Substitutions in a nanobody designed against a cyanobacterial DUF4926 protein

The target is a DUF4926 domain-containing protein from Cyanophyceae, or possibly one domain of it. The site lies mostly on its beta strands, with some loop residues alongside.

Target sequence: MNNFKELDMVALTEDRQTTHFETGVPITLYKRQVGTIVMEYDGKAFEVEFSNNDGTTYAMETVPANQLILLHYQLVTAIA

Starting nanobody sequence: QLQLVESGGGLVQAGGSLRLSCTASGRTRVMGWFRQGPGKEREFVALIVVGNGETYYADSVKGRFTISRDNAKNTLYLQMNSLKSEDTAVYYCAARLGYGGSPRPFGYWGKGTRVTVSS

In silico complex, binder last:
């Protein structure tokens, strides 16, 4: 069971065909494309925002939990 | 600028069924149902991804509720079976535009339709 939450950074585990957020034209999101969780759907799926370097959104995708990997860019510390 | 209009709410006895409808005034990419019960936070019920038809349900409704969409009518449905008293809530239709607009998961919400399940 994956315990993703809002604002987690995640990567896709497989390619996805979709359309550009602004224009609607077909695009491919590739395996390892990185996004941010912006909403969760009872742990089954998550809304993931994919942004350009300038902060604009190029895709927003509803992704099943099993097609995401949690990324840790901050130091992970064990807390008892 | 997307408008969402819900209908189909009402009073129904436990174990009964009800079908909610939501008509959208424009193209959508994702549509869903959320609900807010008395004294509770608004919670996810179900959603459908328009492009590929994938559906997702909260555990509390899985197996009892079915989300569906009529593309020609641009209308979202929620078939609610085996209703329980805990399903009593205001049900909201929500959507994201087909493209453009707000970069929020659901930027557009209906006014809601009330469902009351009596025991």

On the strands, the target offers hydrophobic surface at V38, M39, Y41 and M60, hydroxyls at T18, T19 and T62, and carboxylates that include E47 and E61. Its loops contribute F21, E22, T23 and D42, among others. Numbering is sequential along each chain and follows no antibody scheme.

All the structures and binding effects described here are computed predictions, and none has been measured. Each round makes substitutions in the best design so far, called the reference, and is judged against it.

Round 1. Taken on its own, R96L is predicted to disfavor binding strongly. In the reference, this CDR3 arginine forms a salt bridge with target E47, hydrogen bonds to the backbone of target M60 and rests against that methionine. Leucine could supply hydrophobic contact but neither polar interaction, which may explain the loss. The variant cannot be placed reliably on the target, so its own contacts are unknown.

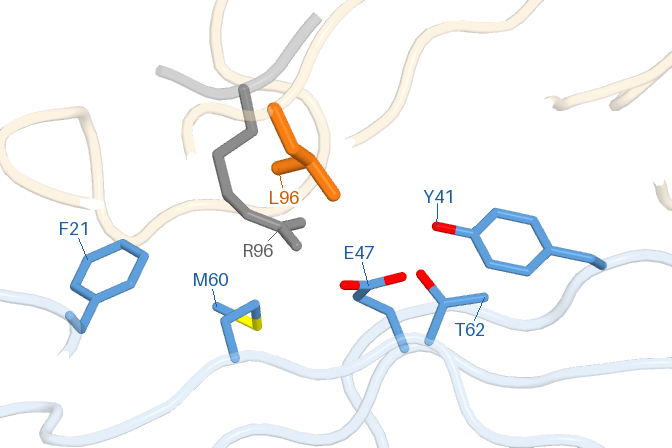
R96L, with the old side chain in gray, the new one in orange, and target residues including E47, M60 and T62 in blue. Throughout, dashed lines are the polar contacts of just the one model drawn; some don't hold up in repeat predictions, and the text doesn't count them.

Round 2. The predicted verdict on R96K is that binding is much worsened. Lysine keeps the positive charge, yet no trustworthy complex emerges. Charge alone is evidently insufficient, and the longer reach and flat guanidinium of arginine may be what lets it engage target E47 while lying against M60.

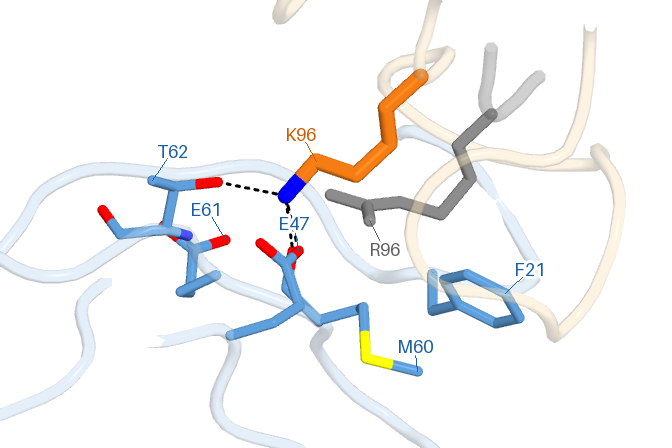
R96K beside target F21, E47, M60, E61 and T62.

Round 3. The G100K variant is predicted to bind the target far worse. G100, in CDR3, makes a main-chain hydrogen bond with the backbone of target F21. Such a close approach may depend on the small size or conformational freedom of glycine, although the lysine variant gives no dependable structure in which to check this.

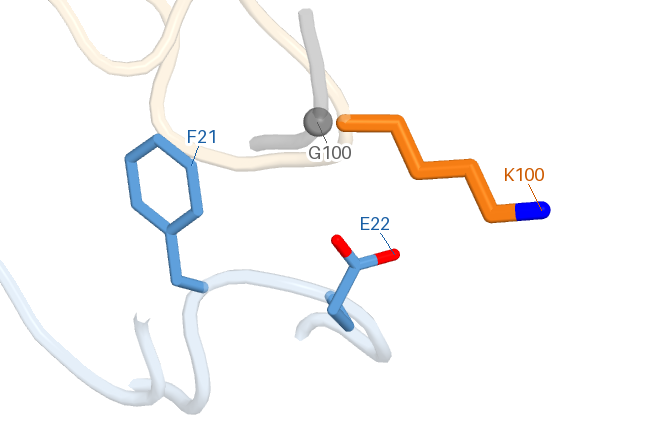
G100K next to target F21 and E22.

Round 4. With Y99R+F106W, the binder is expected to underperform the reference by a wide margin. Binder Y99 normally lies along target E22, T23 and G24, while F106 sits against target M39 and Y41. Arginine gives up the aromatic ring and tryptophan adds bulk. Either could be responsible, since they change together and the resulting binding mode is uncertain.

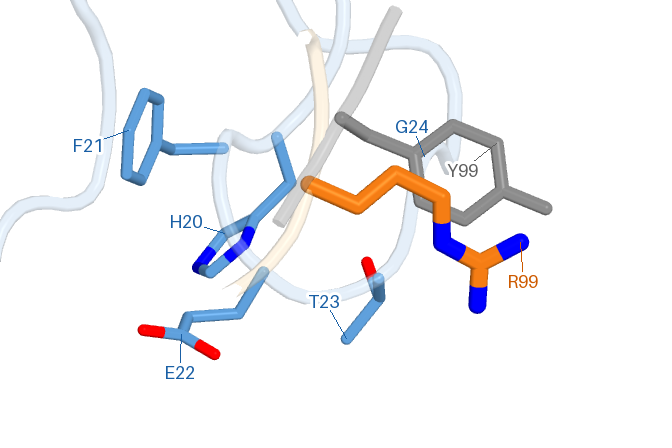
Y99R alongside the target segment from H20 to G24.

Round 5. By itself, R29K appears to favor binding in the prediction. The CDR1 arginine hydrogen bonds to target T19, including its backbone. Lysine instead hydrogen bonds to target T18 and forms a salt bridge with E61. The charge is unchanged but now has an acidic partner, a plausible source of the gain. This variant becomes the reference.

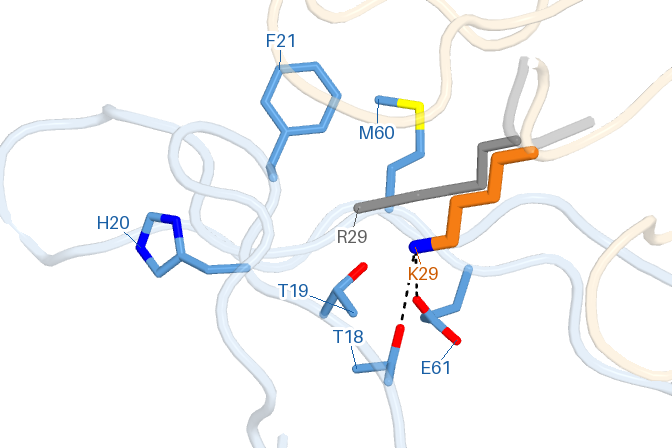
R29K among target residues including T18, T19 and E61.

Round 6. For R96L, now with K29 in place, the computed verdict is again much worsened binding. The side chain that links the binder to target E47 and M60 is gone, and the docking is once more unreliable. The new salt bridge from CDR1 apparently cannot stand in for it.

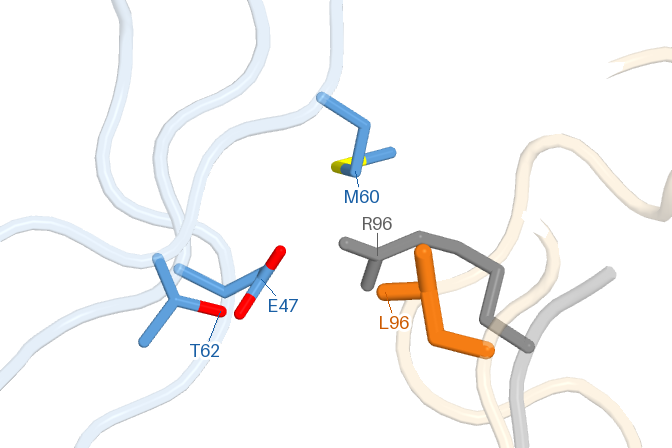
R96L facing target E47, M60 and T62.

Round 7. The R96S+P103A variant is modelled as binding far worse, and has no well-defined position on the target. Serine is uncharged and probably too short to span target E47 and M60, while alanine removes the proline ring that touches target F21. The earlier rounds make position 96 the likelier culprit, but the effect of P103A is not separated out.

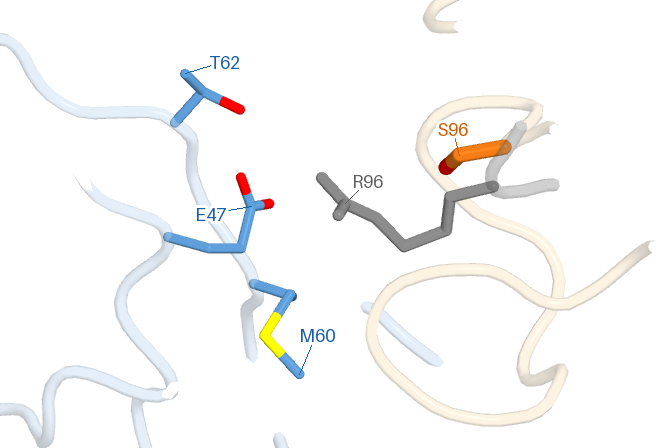
R96S with target E47, M60 and T62.

Round 8. Carrying V30Y, the binder is predicted to fall far below the reference. This CDR1 valine only grazes target T62, so lost contact hardly explains the result, and the tyrosine variant yields no credible complex. A large ring might crowd the interface or disturb the binder's own loop.

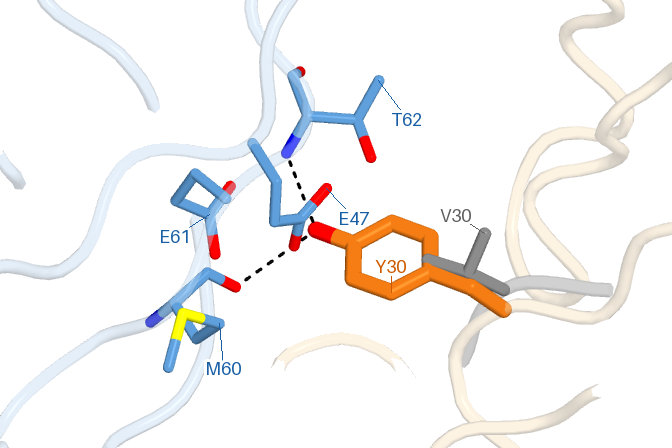
V30Y near target E47, M60, E61 and T62.

Round 9. Taken alone, F106L is predicted to favor binding. At the end of CDR3, leucine covers target M39 and Y41 just as phenylalanine does. Elsewhere, binder F34 gains contact with target Y41, and binder Y56 loses contact with target T62. The smaller hydrophobic side chain may let the framework settle closer around Y41. L106 joins K29 in the reference.

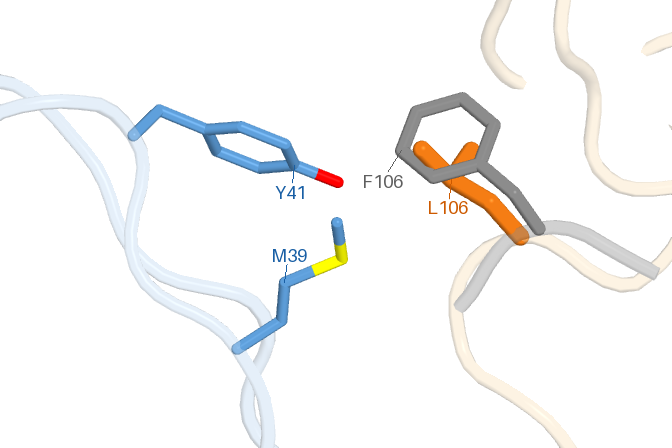
F106L against target M39 and Y41.

Round 10. The modelled verdict on K29Y+R96K is greatly worsened binding. Y29 makes no lasting contact, so the links to target T18 and E61 disappear. K96 keeps the salt bridge to target E47 and the hydrogen bond to the M60 backbone, and adds one to T62, but no longer packs against M60. Target F21 also exchanges binder P103 for Y99 as a partner. Both substitutions could contribute, though R96K was already damaging alone in the starting design.

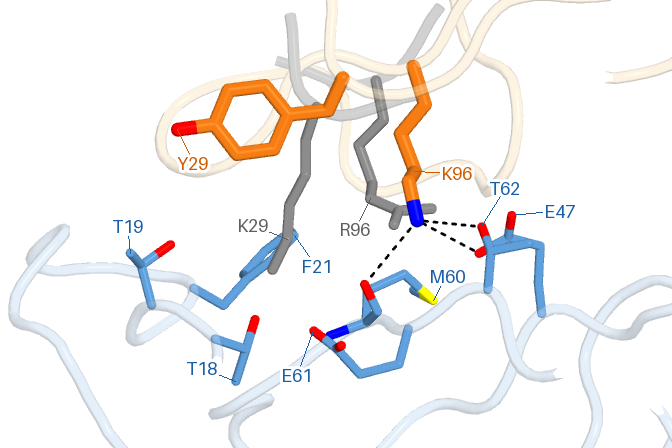
K29Y+R96K with target residues including T18, E47, M60, E61 and T62.

Round 11. The S102D variant is expected to bind about as well as the reference. Serine and aspartate both merely brush target F21 from this CDR3 position, so the added charge probably faces solvent. Binder P103 loses its packing against F21 at no evident cost. The substitution is not kept.

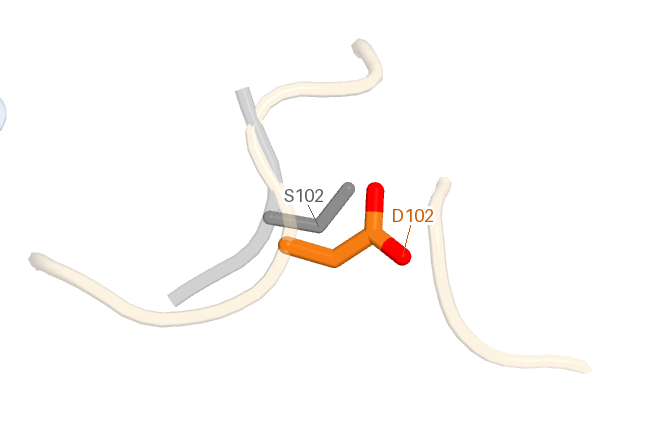
S102D, with no target residue near enough to be drawn.

Round 12. With N52S, the binder performs like the reference in the prediction. Neither side chain at this CDR2 position holds a contact with the target, so exchanging these small polar residues presumably matters little. The reference keeps N52.

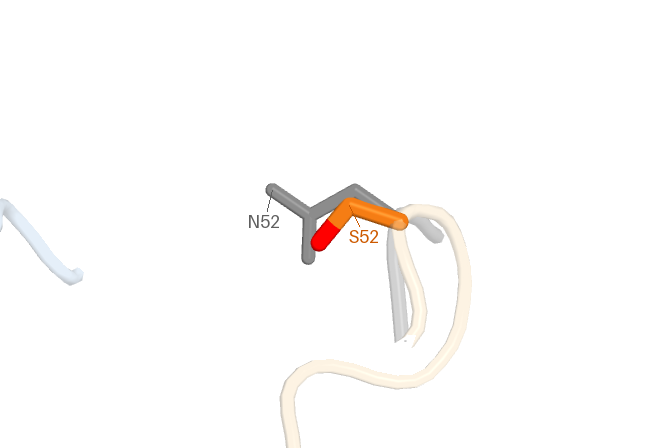
N52S, with no target residue within drawing range.

Round 13. Taken together, V49Q+G98R is predicted to favor binding. At the start of CDR2, glutamine leans on target T62 as valine does, and in CDR3, arginine only skims target T19, as glycine does. The visible gain is indirect, a hydrogen bond from binder K29 to target T19. Extra positive charge may also suit this acidic site, but R98 forms no salt bridge, and neither substitution can be credited alone. Both pass into the reference.

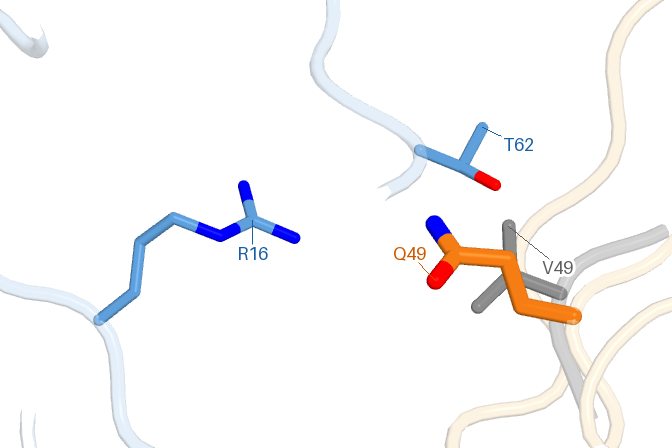
V49Q with target R16 and T62.

Round 14. For S102D in this new reference, the computed verdict is steady binding. The position still has only glancing contact with target F21. Binder P103 again comes away from F21, while K29 picks up a hydrogen bond to the backbone of target T19. These shifts seem either minor or offsetting, and S102 stays.

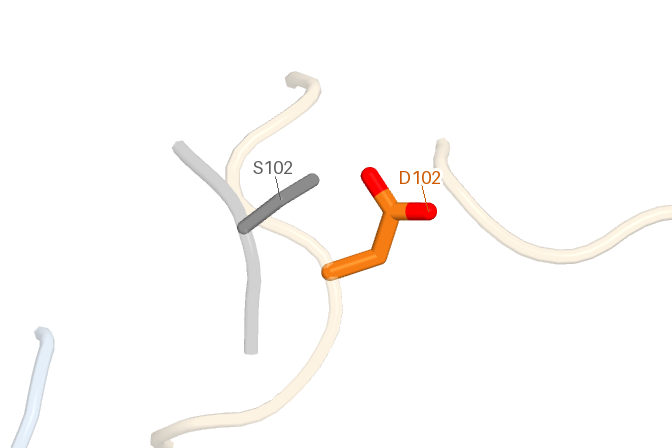
S102D, shown without target residues because none is close enough.

Round 15. The N52S variant of the current reference is predicted to bind about equally well. As before, neither asparagine nor serine engages the target consistently, which fits a position outside the working interface. The reference is unchanged.

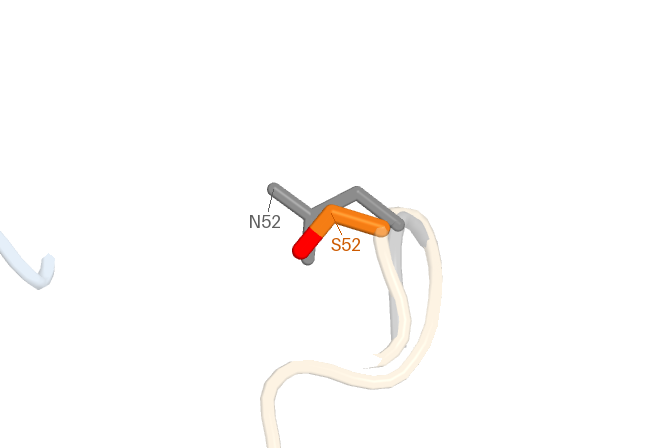
N52S, too far from the target for any of its residues to appear.

Round 16. Given Q49I+R96K, the binder is computed to underperform the reference severely. Isoleucine preserves the contact with target T62. Lysine again pairs with target E47 and hydrogen bonds to T62 and the M60 backbone, without arginine's packing against M60. Farther away, binder K29 loses its hydrogen bond to target T19, Y56 leaves target P64, and Y99 leaves target E22. This suggests a wider loosening, with R96K the main suspect from its earlier behavior, although Q49I is not tested alone.

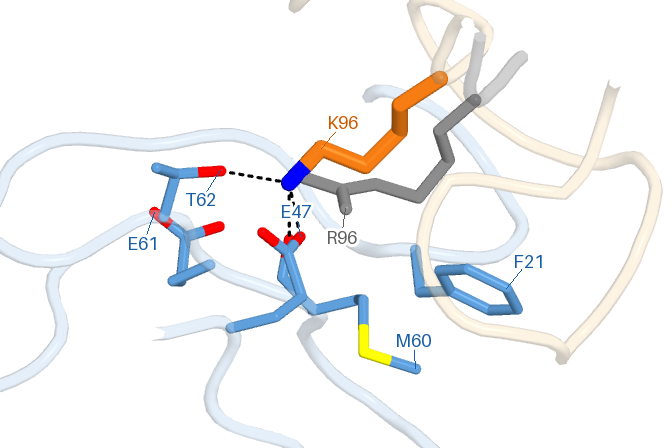
R96K surrounded by target F21, E47, M60, E61 and T62.

Round 17. On its own, G100R is predicted to disfavor binding heavily. Arginine retains the main-chain hydrogen bond with target F21 and adds a bond to the backbone of E22. However, binder Y99 loses its packing on target E22, P103 parts from target F21, and K29 lets go of target T19. Accommodating a long side chain here seems to displace its neighbors, at a cost the new bond does not repay.

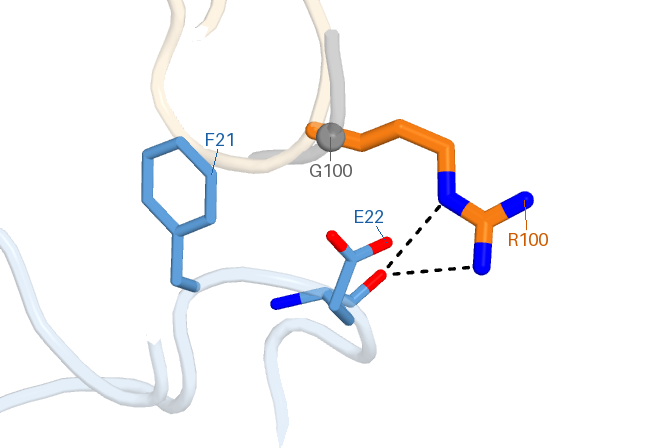
G100R beside target F21 and E22.

The best design overall is the one from round 13, R29K+V49Q+G98R+F106L relative to the start. It is predicted to bind far better than the starting nanobody, and its interface is modelled with confidence.

Final nanobody sequence: QLQLVESGGGLVQAGGSLRLSCTASGRTKVMGWFRQGPGKEREFVALIQVGNGETYYADSVKGRFTISRDNAKNTLYLQMNSLKSEDTAVYYCAARLRYGGSPRPLGYWGKGTRVTVSS

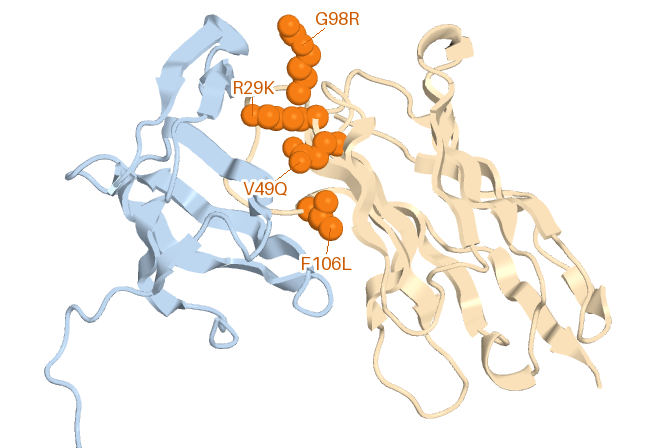
The whole final complex, with the target in pale blue, the binder in pale orange, and the side chains that differ from the start as orange spheres.

The predictions favor a binder that keeps arginine at 96, where it combines a salt bridge to target E47 with hydrogen bonding and packing at M60. They also favor glycine at 100, against the backbone of target F21, lysine at 29, within reach of target T18, T19 and E61, and leucine over phenylalanine at 106, on target M39 and Y41. Q49 and R98 are supported only as a pair.

Around these positions, the modelled interface rests on binder F34, F44, L47 and P105 over the target's M39 and Y41 patch, on Y56 against target K44, A45 and P64, and on D59 paired with target K44, though none of these is varied. Binder Y99 covers target E22 to G24 and is replaced only in combination.

The predictions argue against replacing R96, even with lysine, against long basic side chains at 100, and against tyrosine at 30. Y99R+F106W is also disfavored, while N52S and S102D make little difference. On this target, they favor preserving the fit of CDR3 over adding a hydrogen bond at the expense of the surrounding packing.